A tryptophan, the only one in its chain, lies in a helix at the site this nanobody is modelled to cover, in a patch of hydrophobic side chains bordered by glutamates. The target is an EF-hand domain-containing protein from the oyster Crassostrea gigas, possibly just one domain of it. All structures and binding effects described here come from computation, not measurement.

Target sequence: MARSDETQKVWKEAFSSQDDDSDGLISVGKLETLLKSIGCNPSEEDVQKVISKSNKTVDDKIDFDEFALMMDTYEQIQVEEMMLQTFRVVDQDGDGFISAQELQSAMSDMGENVTEEEVKTMIESADLDLDGQINFKEFLRVMLYKV

Starting nanobody: EVQLVESGGGLVQPGGSLRLSCAASGRTSSLFAMAWFRQAPGQEREFVAGIKLLVGFTLYADSVRGRFTNSRDNSKNTLYLQMNSLRAEDTAVYYCAAILWGNIYADYDPDNMDYWGQGTLVTVSS

Numbering runs sequentially along each chain, without an antibody scheme. The nanobody's CDR2 lies against the target's helices around that tryptophan, W11, while CDR1 and CDR3 reach toward the target's M110. Each mutant is built on the running best and compared with it.

Is predicted binding impaired by L100I, at a CDR3 leucine that has no steady contact with the target?

Not at all; it's enhanced. I100 rests against the target's loop residue G111, perhaps because branching nearer the backbone puts its bulk within reach of the glycine. The edit enters the running best.

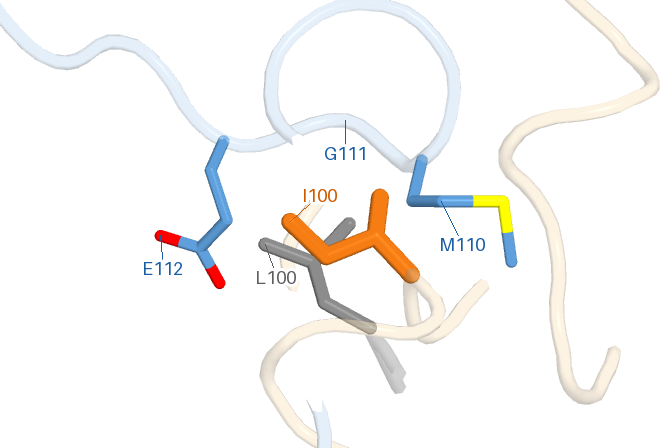
L100I beside the target's M110, G111 and E112, with the old side chain gray, the new one orange and target residues blue. Here and below, any dashes link polar atoms that lie close in one sampled model; the text follows the consensus of the predictions, so the two can differ.

Do K52T, L54D and T58N together favour or disfavour binding? In CDR2, K52 forms a salt bridge with the target's E75, L54 lies against its Q78, V79 and M82, and T58 makes a backbone-to-backbone hydrogen bond with its I38.

They are predicted to disfavour it strongly, and the mutant cannot be placed on the target with confidence. Giving up a salt bridge and pushing an acid against hydrophobic residues are both plausible costs, but their effects cannot be separated. None of the edits is kept.

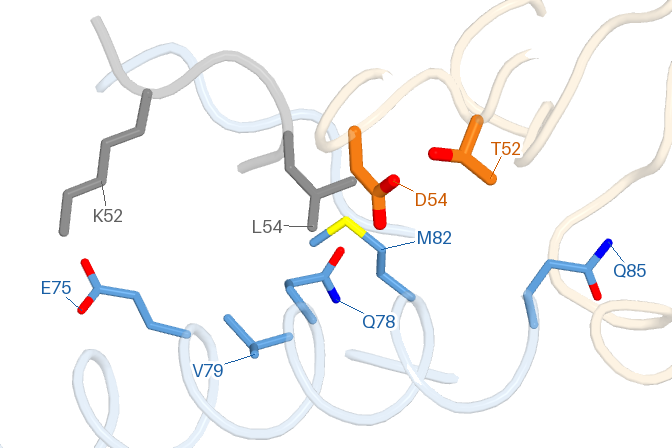
L54D and K52T with the target's E75, Q78, V79, M82 and Q85.

Is binding diminished in the Y105R mutant, which replaces a CDR3 tyrosine touching the target's M1 and Y145?

No, predicted binding is about the same. R105 finds no lasting partner, which suggests that the tyrosine's contacts contribute little. The running best keeps Y105.

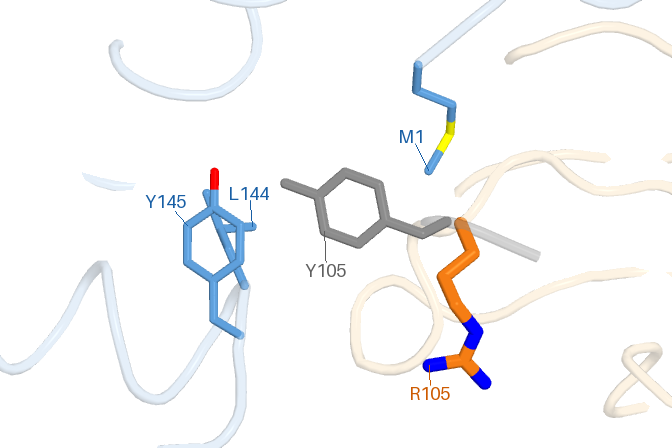
Y105R with the target's M1, L144 and Y145.

If L54I, F57P and L59M were adopted, would they be worth keeping? In CDR2, L54 meets the target's Q78, V79 and M82, F57 nestles among its W11, I38, C40, M71, Y74 and E75, and L59 leans on its E6 and T7.

No, predicted binding declines steeply, and no reliable arrangement of the complex emerges. Proline removes a large ring and constrains the backbone, making F57P a suspect, though this mutant does not isolate it. All three edits are dropped.

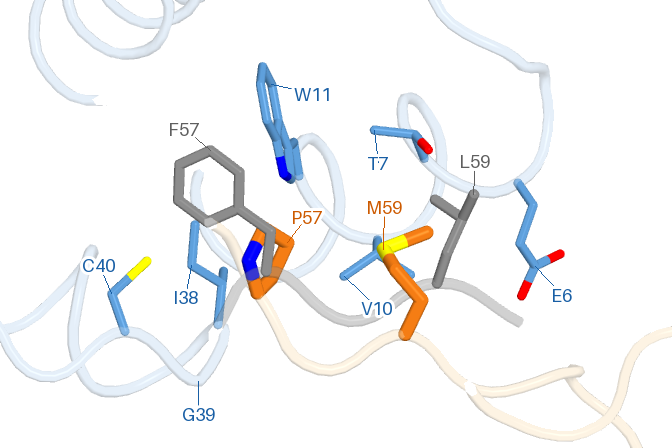
F57P and L59M with the target's E6, T7, V10, W11, I38, G39 and C40.

Is K52E, at the CDR2 lysine paired with the target's E75, predicted to improve on the running best?

No, it is a large step backward, leaving the nanobody's position uncertain. Reversing the charge probably turns attraction to E75 into repulsion. The earlier mutant containing K52T also lacked this positive charge. K52 stays.

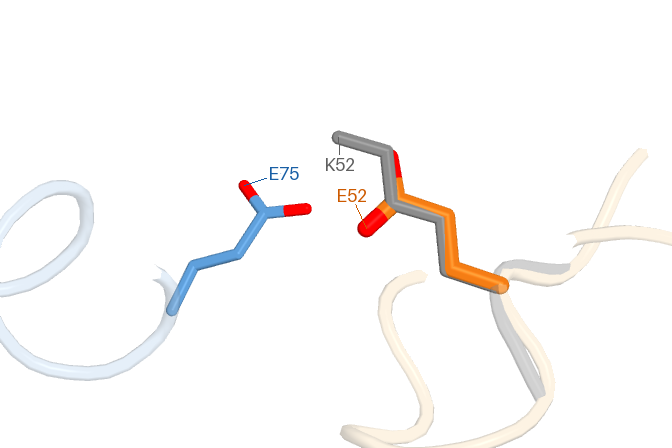
K52E, laid onto the earlier design's pose, with the target's E75.

Is binding impaired by L59K, where the CDR2 leucine lies against the target's E6 and T7?

Yes, predicted binding is severely impaired, and the model settles on no dependable complex. A lysine near a glutamate might look attractive, but this spot probably suits compact nonpolar packing better than a long, charged chain that is costly to shield from water. The edit is discarded.

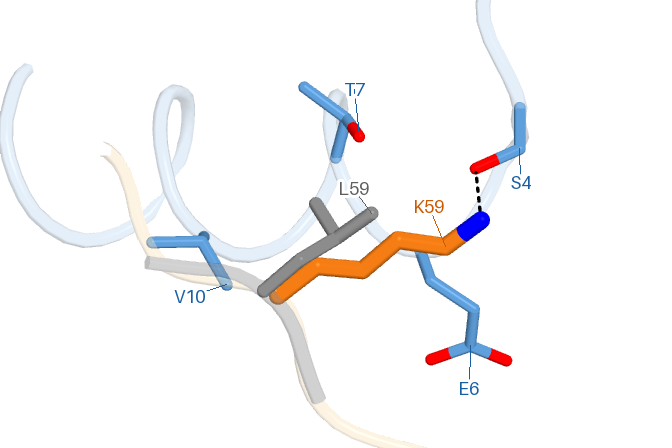
L59K with the target's S4, E6, T7 and V10.

Does G102F favour or disfavour binding, given that this CDR3 glycine hydrogen-bonds through its backbone to the target's K146?

It is predicted to do neither. F102 keeps that bond and presses against the target's M107, M110, E112, M143 and K146, while the nanobody's Y105 loses touch with the target's Y145. The contacts do not explain why so much added packing brings no clear gain. G102 remains.

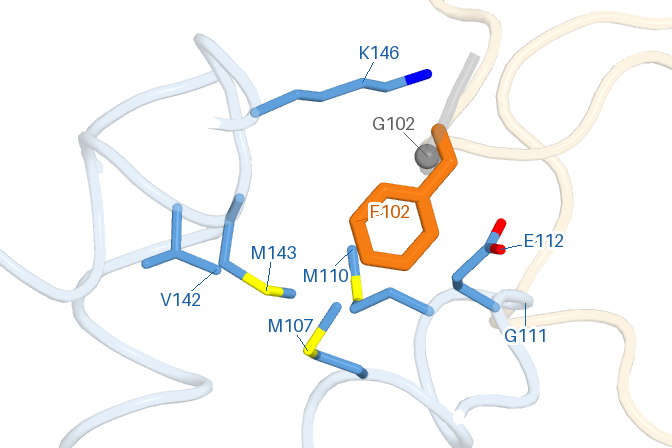
G102F with the target's M107, M110, G111, E112, V142, M143 and K146.

Is binding diminished in the F57L mutant, which replaces the CDR2 ring seated among the target's W11, I38, C40, M71, Y74 and E75?

Yes, predicted binding is greatly diminished, with no trustworthy placement on the target. Leucine is hydrophobic too, so the pocket seems to need the size and flat shape of the ring. F57 is retained.

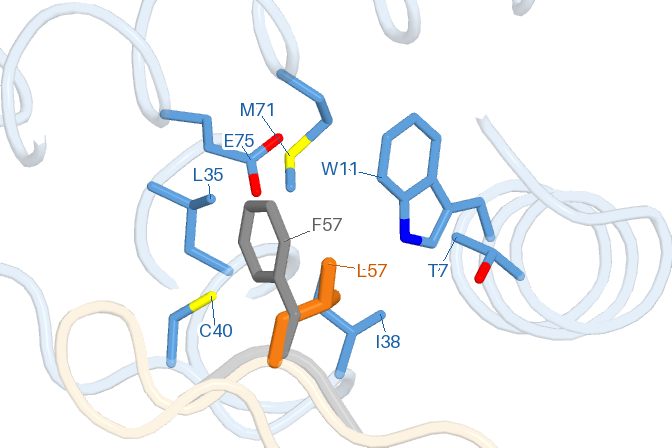
F57L with the target's T7, W11, L35, I38, C40, M71 and E75.

Would R27K, S30K and F57P be worth adopting together? In CDR1, R27 hydrogen-bonds to the target's S108, including its backbone, and S30 touches its M110; in CDR2, F57 occupies the pocket beside the target's W11.

No, predicted binding falls sharply, and how the chains would meet is unclear. Since F57L alone is so costly, losing the ring could be explanation enough, and little can be learned about the two lysines. The running best is unchanged.

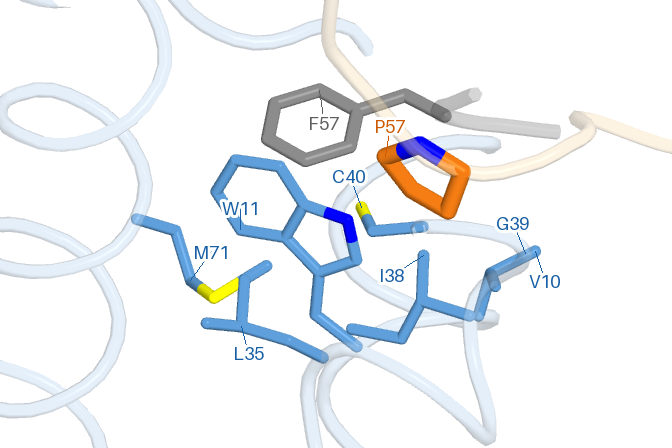
F57P, laid onto the earlier design's pose, with the target's V10, W11, L35, I38, G39, C40 and M71.

Is I104M, at a CDR3 isoleucine that now rests on the target's V79, predicted to improve on the running best?

Yes, it is an improvement. M104 still meets V79, and the nanobody's W101 gains a backbone-to-backbone hydrogen bond with the target's M110. The nanobody's L59 and Y105 lose contact with the target's E6 and Y145, respectively. A flexible, unbranched side chain may let CDR3 settle more comfortably. The edit is carried forward.

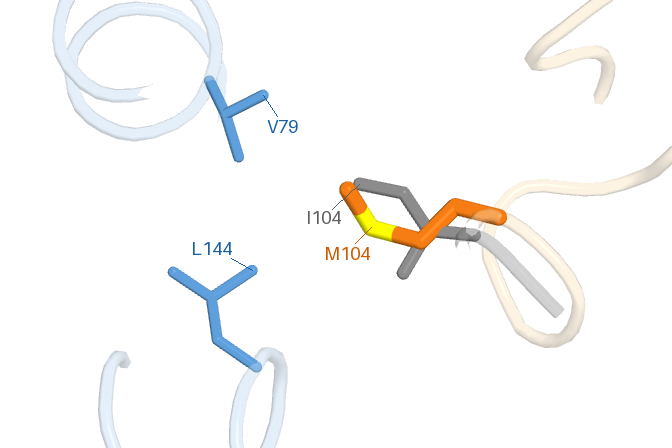
I104M with the target's V79 and L144.

Is binding impaired by S29Q, S30E and M104L together? In CDR1, S29 grazes the target's D109 and S30 touches its M110; in CDR3, M104 lies on its V79.

Yes, predicted binding is impaired. Q29 still only skims D109, E30 meets M110 and G111, and L104 leaves V79 to brush the target's L144. The nanobody's R27 gains a salt bridge with D109, and its L59 returns to the target's E6. The lost V79 contact or an acid placed near D109 may outweigh these gains, but neither is tested alone. The edits are dropped.

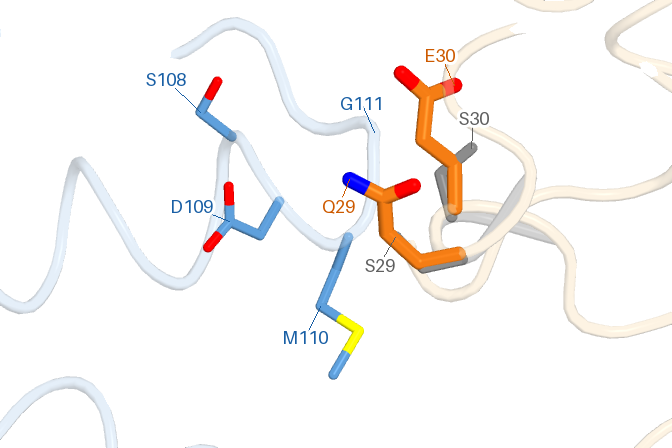
S30E and S29Q with the target's S108, D109, M110 and G111.

Do S30A, F32Y and Y105R together favour or disfavour binding? In CDR1, S30 touches the target's M110 and F32 just reaches its E75; in CDR3, Y105 lies against its M1.

They are predicted to favour it. A30 stays on M110, Y32 hydrogen-bonds to E75, and R105 lies against the target's Y145. Elsewhere, the nanobody's S29 bonds to the backbone of the target's D109 and L59 picks up the target's E6 and V10, while W101 loses its backbone bond to M110. A tyrosine hydroxyl suits a glutamate, and Y105R alone changed little earlier, but no single edit can take the credit. All three join the running best.

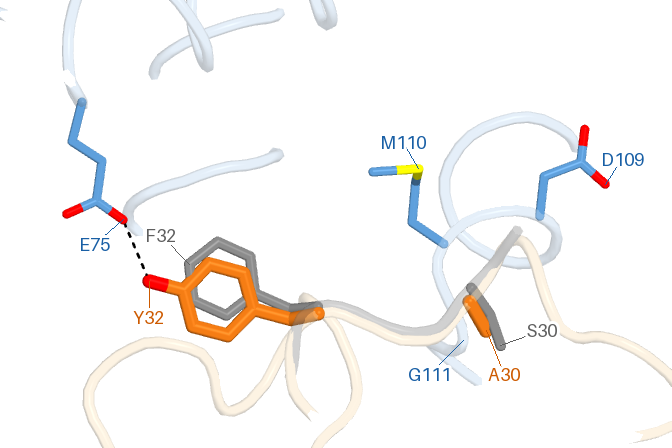
S30A and F32Y with the target's E75, D109, M110 and G111.

Is binding diminished in the L59V mutant, which shortens the CDR2 side chain lying on the target's E6, T7 and V10?

No, it is predicted to be enhanced. V59 touches the same residues, so the contacts alone do not explain the gain. A small, uncharged side chain may fit more easily against this helix, consistent with the result for lysine. The edit is kept.

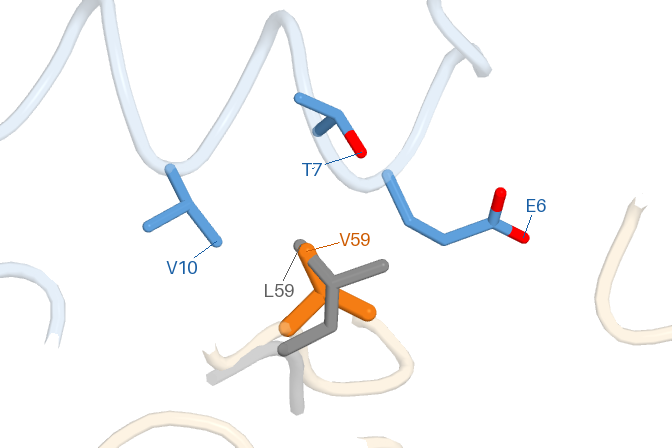
L59V with the target's E6, T7 and V10.

If F57I were adopted, replacing the CDR2 ring that touches the target's W11, I38, C40, M71, Y74 and E75, would it be worth keeping?

No, predicted binding declines heavily. I57 still reaches W11, I38 and M71 but loses C40, Y74 and E75. Like leucine, isoleucine apparently cannot span the pocket. F57 stays.

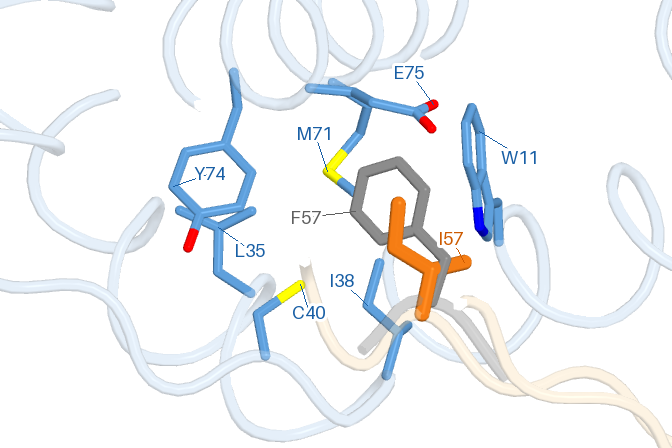
F57I with the target's W11, L35, I38, C40, M71, Y74 and E75.

Is W101K, at a CDR3 tryptophan lying across the target's V79, M82 and M110, predicted to improve on the running best?

Yes, it is an improvement. K101 keeps M82 and M110, and both it and the neighbouring G102 make backbone-to-backbone hydrogen bonds with M110. The nanobody's Y32 and M104 gain contact with V79, while its S29 and A30 let go of the target's D109 and M110. Lysine's slender hydrocarbon stem may preserve the methionine packing while letting the loop draw closer. The edit is adopted.

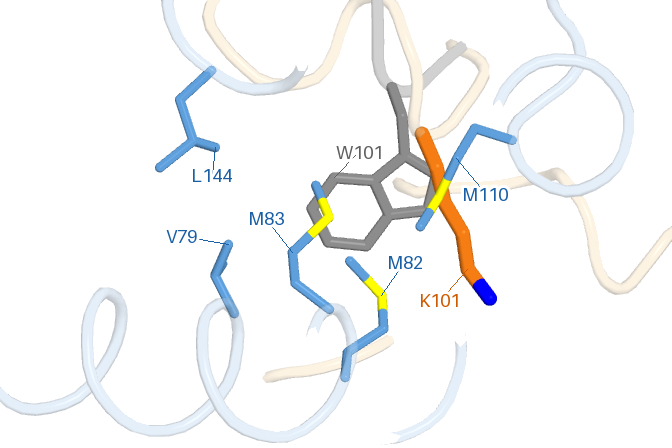
W101K with the target's V79, M82, M83, M110 and L144.

The best design overall carries S30A, F32Y, L59V, L100I, W101K, I104M and Y105R. It is predicted to bind far better than the starting nanobody, and its interface is modelled with confidence.

Final nanobody: EVQLVESGGGLVQPGGSLRLSCAASGRTSALYAMAWFRQAPGQEREFVAGIKLLVGFTVYADSVRGRFTNSRDNSKNTLYLQMNSLRAEDTAVYYCAAIIKGNMRADYDPDNMDYWGQGTLVTVSS

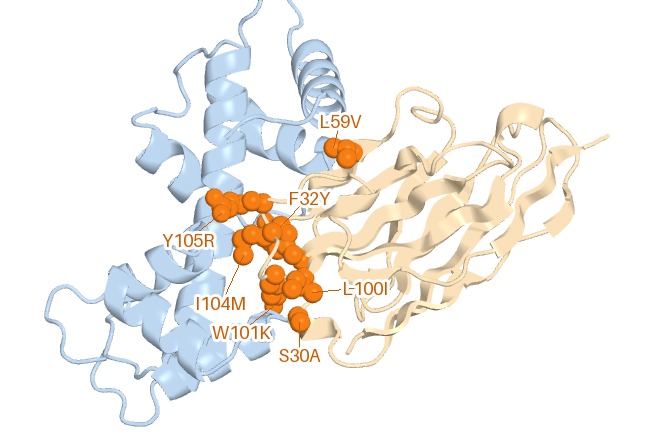
The whole final complex, with the target pale blue, the nanobody pale orange and the side chains that differ from the start as orange spheres.

What does this target want from a binder?

Above all, the predictions favour a CDR2 with phenylalanine at 57, filling the pocket around the target's W11, and a positive lysine at 52, facing its E75. Position 59 does best with a compact, nonpolar valine. L54 on the hydrophobic helix face and the T58 backbone bond persist in the best design, though neither is tested alone.

In CDR3, the predictions favour isoleucine at 100, lysine over tryptophan at 101 and flexible methionine at 104, with the loop's backbone bonded to the target's M110. In CDR1, a tyrosine at 32 bonded to the target's E75 belongs to a favourable combination. The predictions argue against an aliphatic side chain at 57, an acid at 52 and a lysine at 59, and they show no clear reward for extra bulk at 102.